Interviewer: The target is a lipocalin-like domain-containing protein from Cytophagales: MKSFKKQLASVALGVLSLLSACDSPELAQIDAPLVGTWQLDAVTYGLTGITVRGDSLPFTESREYTTEGTFTIKHEERMIETGTFYTGRNSTGLLYQEAVYYPQDTTYQAYEVSSEGRLYLYERSAQGAVLADGATYEYKRQ

The starting nanobody, numbered sequentially rather than by an antibody scheme, is: DVQLQESGGGLVQAGGSLRLSCAASGSTSSIADMGWWRQAPGKEREFVARIFTDGDAKLADSVKGRFTISIDSAENTLALQMNRLKPEDTAVYYCFAYARRLYWGQGTQVTVSS

In silico complex, binder last:
């Protein structure tokens, strides 16, 4: 029995693929409300409290967070960053209760998805730190 | 972290030219794009120009044909060449950089007299 399962890694049969998918712990650490594509709508600067929208934004931005634990960030429809993420409790206990973690550079963003389908992300920083004057980025679901 | 320092602001007569610079230092390898905002007294901040590190640029309609943005990726120095200046270009000009998050400079004053 070992030979057939191992030798075929039997990509032709979905059974082995299903087993691999079931062993993906990053899927278990992905908050469903975050999944999807988000378009930047506003930035509120922490120091002044001023909110900038629309044509006053320095760029257009979209973000995608997938069920597979990958993210993509685009500015002006140009991919500027991709990587992996996971979600969990915000370990700092400040701002929002949830956080998205970016393990490749050990950074995170506290976030909240509102009942109206808006995403609020706090300024990205080193895991465990909170920027005192960080901005809040507000997205609508695309 | 990224630090941004603007320079090159000043007083210039209408029709004149000015070149702004912005030097980036710190963790600059992750910079994806840089640009300029401006804010005139009593007005909202206004996008001026943005450039990706490979030179792909966008300018606001109000400055197209007059301003040019450029970046020296090796030195992480952003420039804004401002030609045919008008009094309405009078503002504080802010450099920004995106490197996984948005960074701002402290601004440099540009004053265009008639």
């Amino acid at each position: 029995m070992k030979s057939f399962k191992k030798q075929l890694a039997s990509v032709a049969l979905g059974v082995l693929s299903l087993l691999s998918a079931c062993d993906s712990p990053e899927l278990a650490q992905i908050d469903a409300p975050l999944v999807g594509t988000w378009q930047l709508d506003a930035v509120t600067y922490g120091l002044t409290g001023i909110t900038v929208r629309g044509d006053s934004l320095p760029f257009t931005e979209s973000r995608e967070y997938t069920t597979e634990g990958t993210f993509t960030i685009k500015h002006e429809e140009r991919m500027i960053e991709t990587g992996t993420f996971y979600t969990g409790r915000n370990s700092t206990g400040l701002l929002y209760q949830e956080a998205v973690y970016y393990p490749q550079d050990t950074t995170y963003q506290a976030y909240e998805v509102s009942s109206e389908g808006r995403l609020y992300l706090y300024e990205r920083s080193a895991q465990g730190a909170v920027l005192a004057d960080g901005a809040t980025y507000e997205y609508k679901r695309q | 972290d990224v630090q941004l320092q603007e320079s090159g602001g000043g007083l210039v007569q209408a029709g004149g030219s000015l070149r702004l610079s912005c030097a980036a230092s710190g963790s600059t390898s992750s910079i994806a794009d840089m640009g300029w905002w401006r804010q005139a007294p009593g007005k909202e901040r206004e996008f001026v120009a943005r450039i990706f590190t490979d030179g792909d640029a966008k300018l606001a309609d109000s400055v197209k044909g007059r301003f040019t943005i450029s970046i020296d990726s090796a030195e992480n120095t952003l420039a804004l060449q401002m030609n045919r200046l008008k009094p309405e270009d009078t503002a504080v000009y802010y450099c920004f950089a995106y490197a996984r998050r948005l960074y701002w400079g402290q601004g440099t004053q540009v004053t265009v007299s008639s």

Designer: All structures and outcomes here are computed rather than measured, so real binding may differ.

Interviewer: The binder's Y98 rests against target F59, H75 and I80, and its R101 against target E123 and L131. Y98V with R101Q would impair recognition. True?

Designer: True, predicted recognition is severely impaired, and the starting design remains the running best. No reliable binding arrangement emerges. Valine may be too short to cover the surface under the tyrosine ring, but either CDR3 substitution could be responsible.

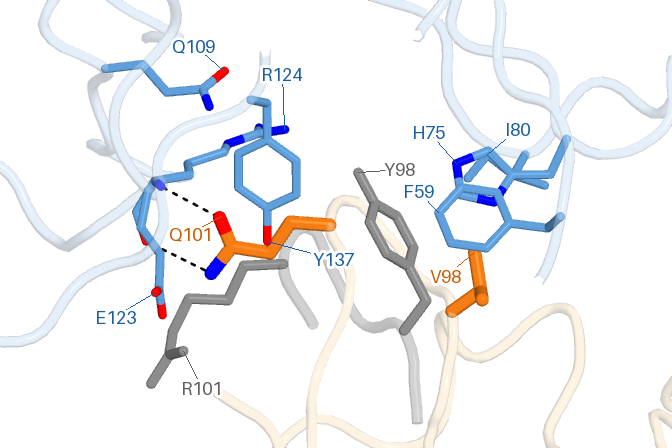
Y98V and R101Q near target F59, H75, I80 and E123, with old side chains gray, new ones orange and target residues blue. Only one of the repeated predictions is pictured each time, with dashes for its possible hydrogen bonds; the text follows the consensus of the predictions, so the two can differ.

Interviewer: Binder A32 touches target I80, binder K58 forms a salt bridge with target E76, and binder R101 meets target E123 and L131. How would you categorise A32V, K58L and R101F together?

Designer: Strongly affinity-reducing in the prediction, with no dependable placement of the nanobody. Leucine cannot keep the salt bridge, and the added hydrophobic bulk apparently offers too little in return.

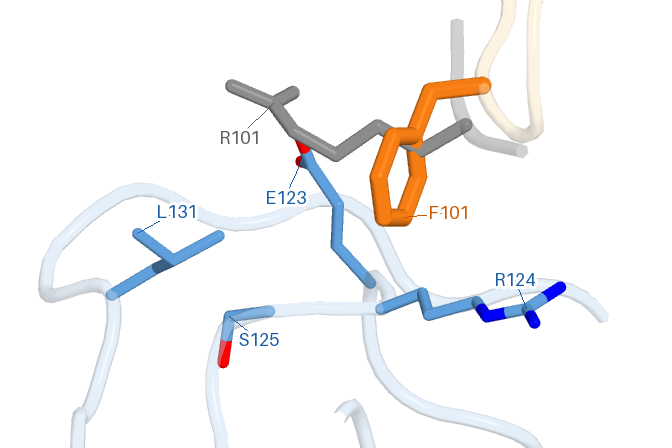
R101F beside target E123, R124 and L131.

Interviewer: Binder Y98 shares target F59 with binder L102, which also touches target P58. Classify the Y98H, L102I variant.

Designer: Affinity-reducing, by a large computed margin. Its contacts are uncertain. Histidine is smaller and more polar than tyrosine, and isoleucine branches closer to the backbone than leucine, so either might fit this hydrophobic patch poorly.

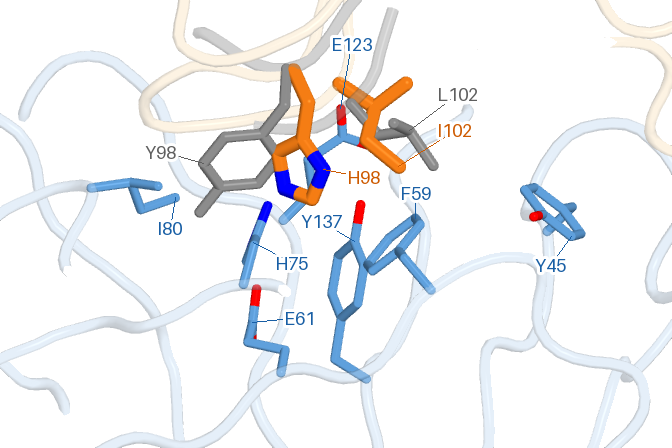
Y98H and L102I near target F59, H75, I80 and Y137.

Interviewer: At those same positions over target F59, what do Y98W and L102R do to recognition?

Designer: Recognition is expected to suffer badly, and no convincing complex appears. Tryptophan stays aromatic but needs more room, while arginine brings a charge to a nonpolar contact. Either is a plausible cause.

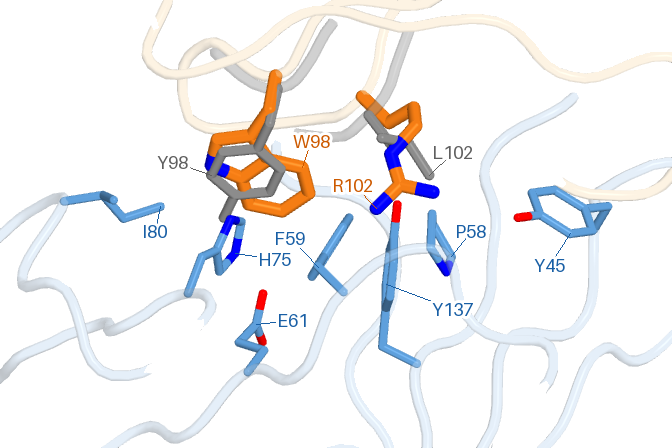
Y98W and L102R near target P58, F59, H75 and I80.

Interviewer: Suppose the running best acquires K58L, removing the bridge to target E76, and Y98W, enlarging the ring on target F59, H75 and I80. Which way does binding move?

Designer: Sharply downward, the prediction says, with the geometry unresolved. Tryptophan fares poorly even with binder L102 intact, though the missing lysine could also account for that.

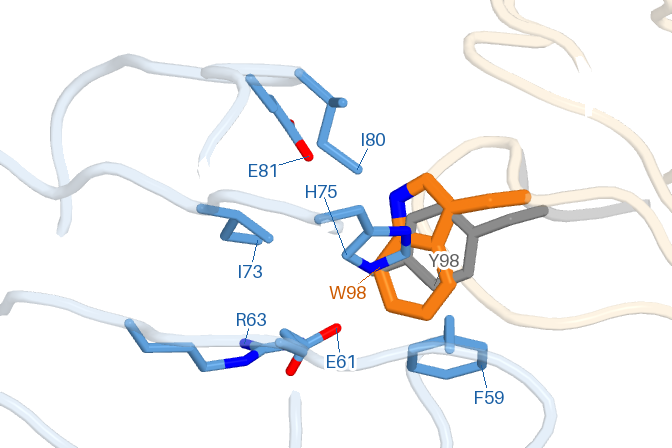
Y98W among target F59, H75 and I80.

Interviewer: Binder F52 lies against target H75, E76, R78 and I80, and binder D56 pairs with that arginine. Binder R100 bridges target E81 and D105, close to the target's positive R124. F52L, D56P and R100Y would impair recognition. True?

Designer: Not true; predicted recognition stays about level, and the running best is unchanged. Leucine touches target E76 and R78, proline touches target R78, and tyrosine meets target T107 and R124. Binder R50 gains a salt bridge to target E76, and the backbone of binder L102 hydrogen-bonds to target E123. These gains, plus relief from charge repulsion, may offset the lost bridges.

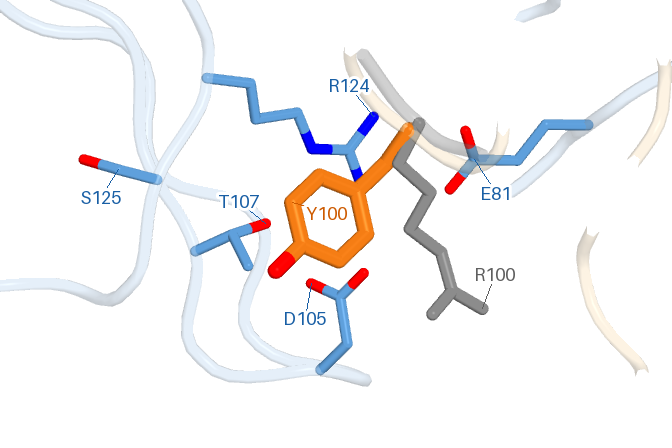
R100Y near target E81, D105, T107 and R124.

Interviewer: Binder F52 and Y98 both contact target H75 and I80. Which category fits F52L with Y98Q?

Designer: Heavily affinity-reducing, as modelled, without a trustworthy structure. F52L is tolerated in the previous design, so suspicion falls on glutamine, whose flexible polar chain lacks tyrosine's broad flat face. The accompanying substitutions differ, so that remains an inference.

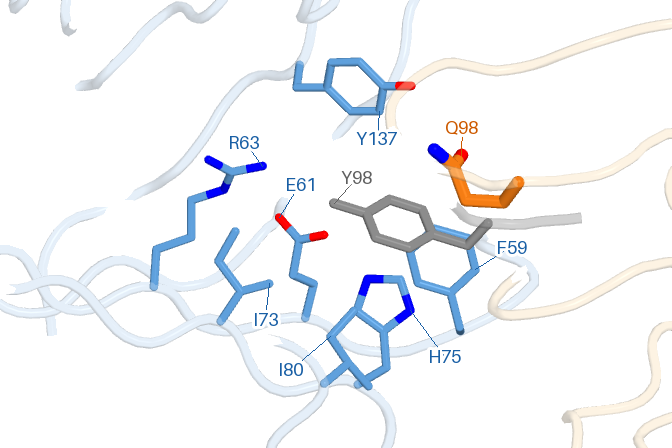
Y98Q beside target F59, H75 and I80.

Interviewer: Binder A32 touches target I80, binder D33 hydrogen-bonds to target H75, and binder R100 bridges target E81 and D105. Classify A32I, D33F and R100Y.

Designer: Affinity-reducing, with a large predicted drop and no clear docking position. Since R100Y is tolerated in another combination, crowding from the two enlarged CDR1 side chains, or loss of the hydrogen bond, seems the likelier cause.

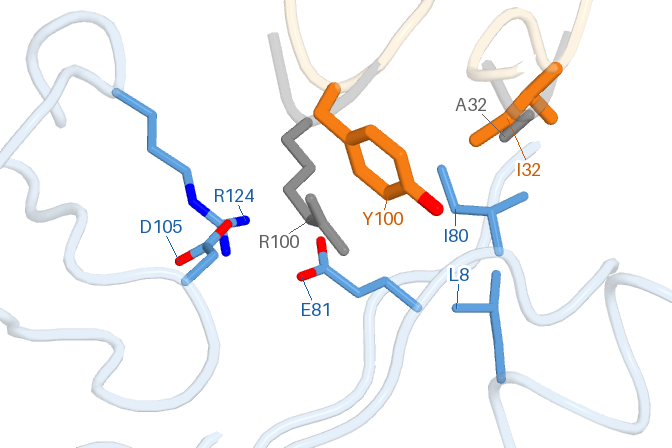
R100Y and A32I near target I80, E81, D105 and R124.

Interviewer: Binder R50 touches target E76, binder D54 bridges target R78, and binder R101 lies on target E123 and L131. Help me understand the effect of R50Y, D54A and R101Y.

Designer: Recognition suffers in the prediction, so the starting design is still the running best. The new contacts cannot be read reliably. Each substitution removes a charge near an opposite one on the target, which may weaken the electrostatic match.

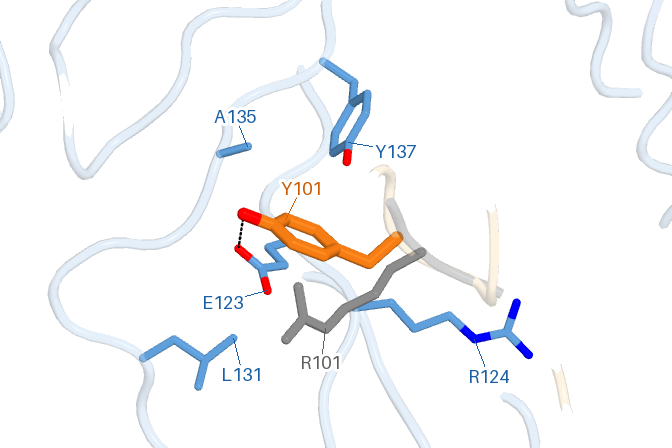
R101Y near target E123, L131 and Y137.

Interviewer: Imagine F52D, replacing the ring against target H75, E76, R78 and I80, with R100K, at the bridges to target E81 and D105. Where does binding go?

Designer: Far upward, by the prediction, and this becomes the running best. Binder D52 forms a salt bridge with target R78, while binder D56 loses its own. Binder K100 keeps both bridges and now lies against target E81, though it remains near target R124. Binder F47 reaches target S56, and the backbone of binder L102 bonds to target E123. Aspartate may suit the neighbouring positive charge, and lysine may fit the acidic pair better, but their contributions cannot be separated.

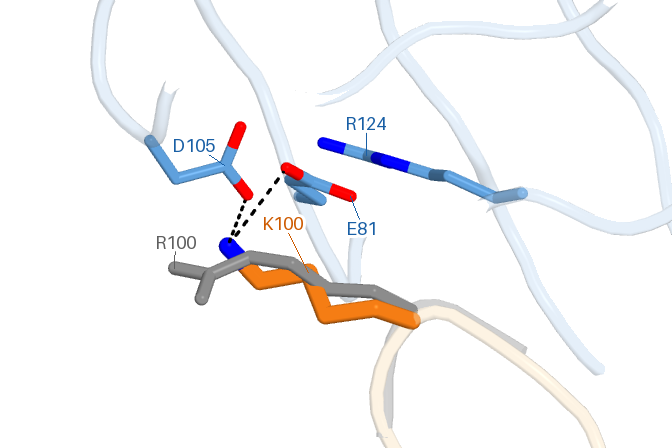
R100K with target E81, D105 and R124.

Interviewer: With D52 and K100 carried forward, binder D33 bonds to target H75, while binder L102 touches target F59 and bonds through its backbone to target E123. D33Y with L102I would impair recognition. True?

Designer: True, the computed impairment is large, and the binding arrangement is uncertain. Both designs containing L102I fare badly, hinting that its branching is awkward here, although the bulky tyrosine could contribute.

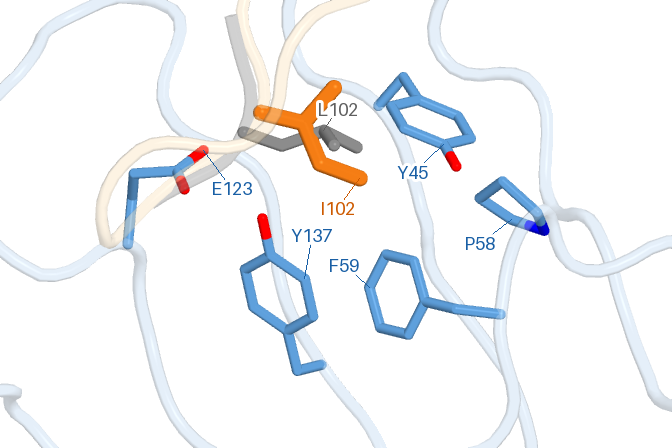
L102I near target P58, F59, E123 and Y137.

Interviewer: Binder K58 bridges target E76, binder F96 touches target P58, and binder Y98 covers target F59, H75 and I80. Categorise K58L, F96R and Y98L.

Designer: Strongly affinity-reducing, as predicted, with no secure placement. Two aromatic rings and a salt bridge go at once, and a charge arrives at a nonpolar contact. Any of these could explain it.

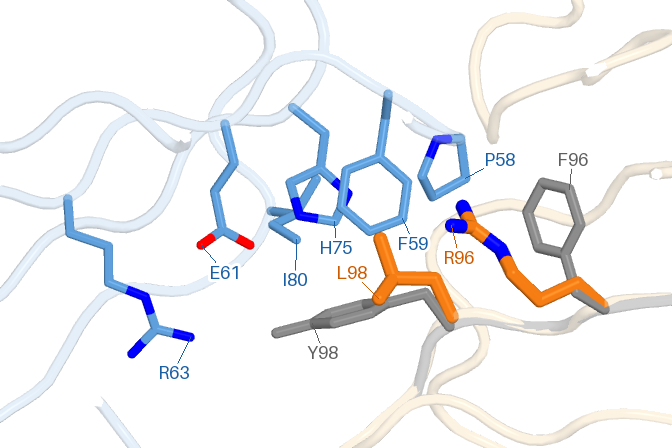
Y98L and F96R, laid onto the earlier design's pose, near target P58, F59, H75 and I80.

Interviewer: Binder K58 pairs with target E76, binder K100 with target E81 and D105, and binder L102 sits on target F59. How do you classify K58D, K100R and L102A?

Designer: Affinity-reducing, by a wide predicted margin, with contacts too uncertain to describe. Aspartate could repel target E76, and alanine could leave a gap over target F59. That prevents us from judging the return to arginine separately.

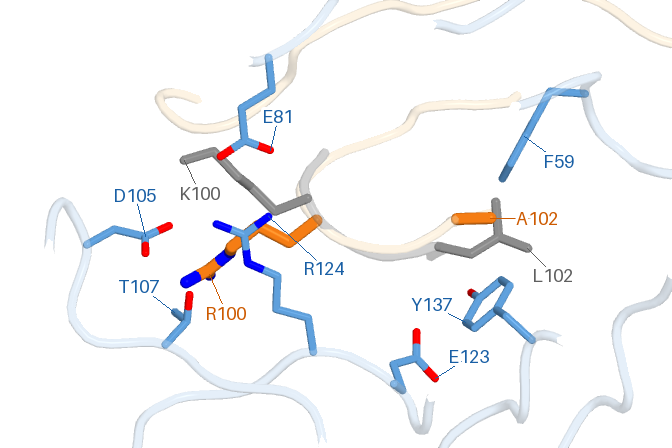
K100R and L102A near target F59, E81, D105 and E123.

Interviewer: Binder A32 touches target I80, and binder D52 bridges target R78. I wonder how A32S with D52W affects recognition.

Designer: Modelled recognition suffers, so neither is carried forward. Serine still touches target I80, and tryptophan lies against target H75, E76 and R78. Binder D56 regains its bridge, and binder E44 and R50 hydrogen-bond to target S56 and the backbone of target P58, respectively. However, binder D33 loses its bond to target H75, and binder W37 leaves target Y45 and V52. The lost bond, or polar serine against isoleucine, may be costly, but the contacts give no clear answer.

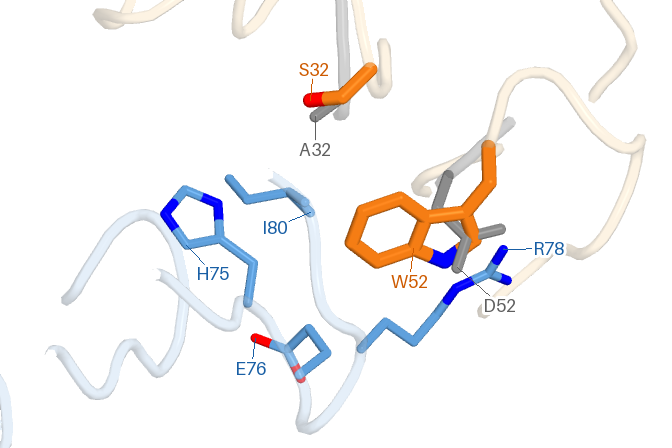
D52W and A32S with target H75, E76, R78 and I80.

Interviewer: Say the running best acquires D33Y, at the hydrogen bond to target H75, and L102P, at the contacts with target F59 and E123. Which direction does binding take?

Designer: Downward, in the prediction, and the running best stands. Tyrosine both bonds to and rests against target H75. Proline touches target F59 and Y137, but the backbone bond to target E123 is gone, consistent with proline having no amide hydrogen. The nanobody shifts: its E44, D56 and F96 gain contacts, but its A32 leaves target I80 and its W37 leaves target Y45 and V52. The shift may cost more than it gains.

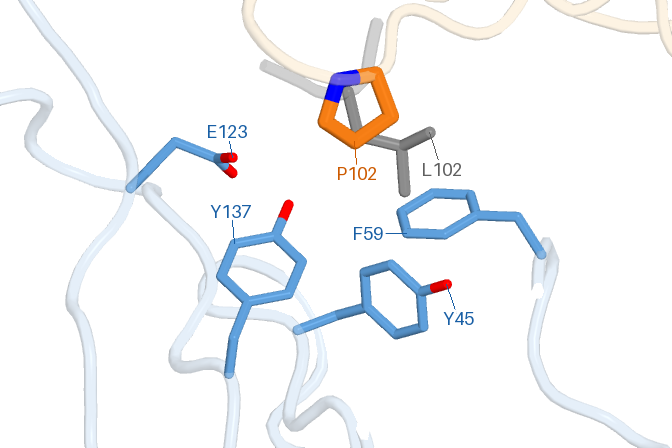
L102P near target Y45, F59, E123 and Y137.

Interviewer: Binder D33 bonds to target H75, binder D52 bridges target R78, and binder L102 meets target F59 and E123. Combining D33Y, D52W and L102P would impair recognition. True?

Designer: Not true; predicted recognition improves greatly, making this the running best. Binder Y33 bonds to and rests on target H75, binder W52 spans target H75, E76, R78 and I80, and binder P102 touches target F59 and Y137. Binder E44, D56 and F96 gain contacts with target S56, R78 and F59, respectively. Binder W37 again leaves target Y45 and V52, so that loss alone cannot explain the two preceding declines.

Only D52W separates this from the previous design, so tryptophan makes the difference alongside Y33 and P102, despite faring worse when paired with A32S. Here both it and binder A32 reach target I80, suggesting that these side chains fit as a group.

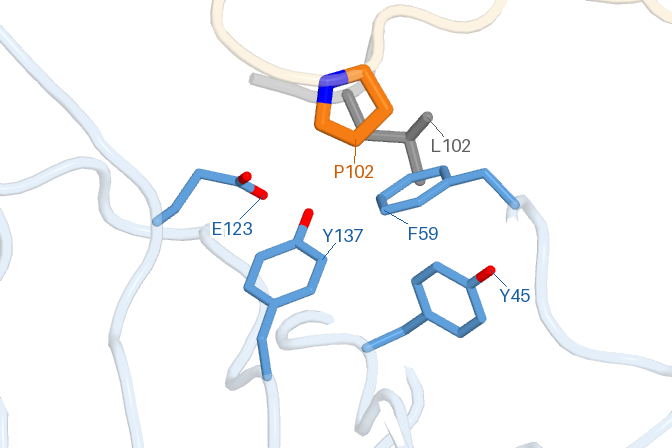
L102P with target Y45, F59, E123 and Y137.

Interviewer: Which design is best overall?

Designer: That one, predicted to be far better than the start. It carries D33Y, F52W, R100K and L102P: DVQLQESGGGLVQAGGSLRLSCAASGSTSSIAYMGWWRQAPGKEREFVARIWTDGDAKLADSVKGRFTISIDSAENTLALQMNRLKPEDTAVYYCFAYAKRPYWGQGTQVTVSS

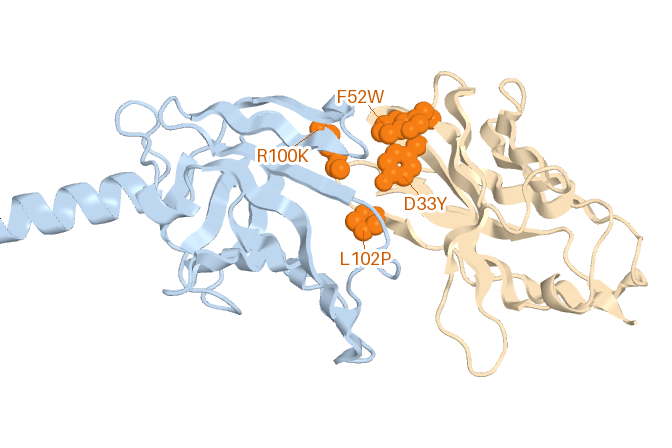
The whole final complex, with the target pale blue, the binder pale orange and side chains that differ from the start as orange spheres.

Interviewer: What does this target want from a binder?

Designer: The predictions favor ring-shaped side chains over target F59, H75 and I80, surrounded by complementary charges. On the binder, that means F96 and Y98, with Y33, W52 and P102 taken together, and a small alanine at 32. Around them, binder D54 and D56 pair with target R78, binder R50 with target E76, and binder K100 with target E81 and D105. Binder R101 lies along target E123 and L131, while framework W37 and E44 meet the target loop from S56 to P58.

The predictions argue against replacing binder Y98, since every design that does so falls steeply. They also discourage changing binder A32, K58 or R101, although K58 shows no contact in the final complex, or putting isoleucine, arginine or alanine at 102. All these warnings come from combined substitutions, and position 52 shows how much a side chain's value can depend on its neighbours.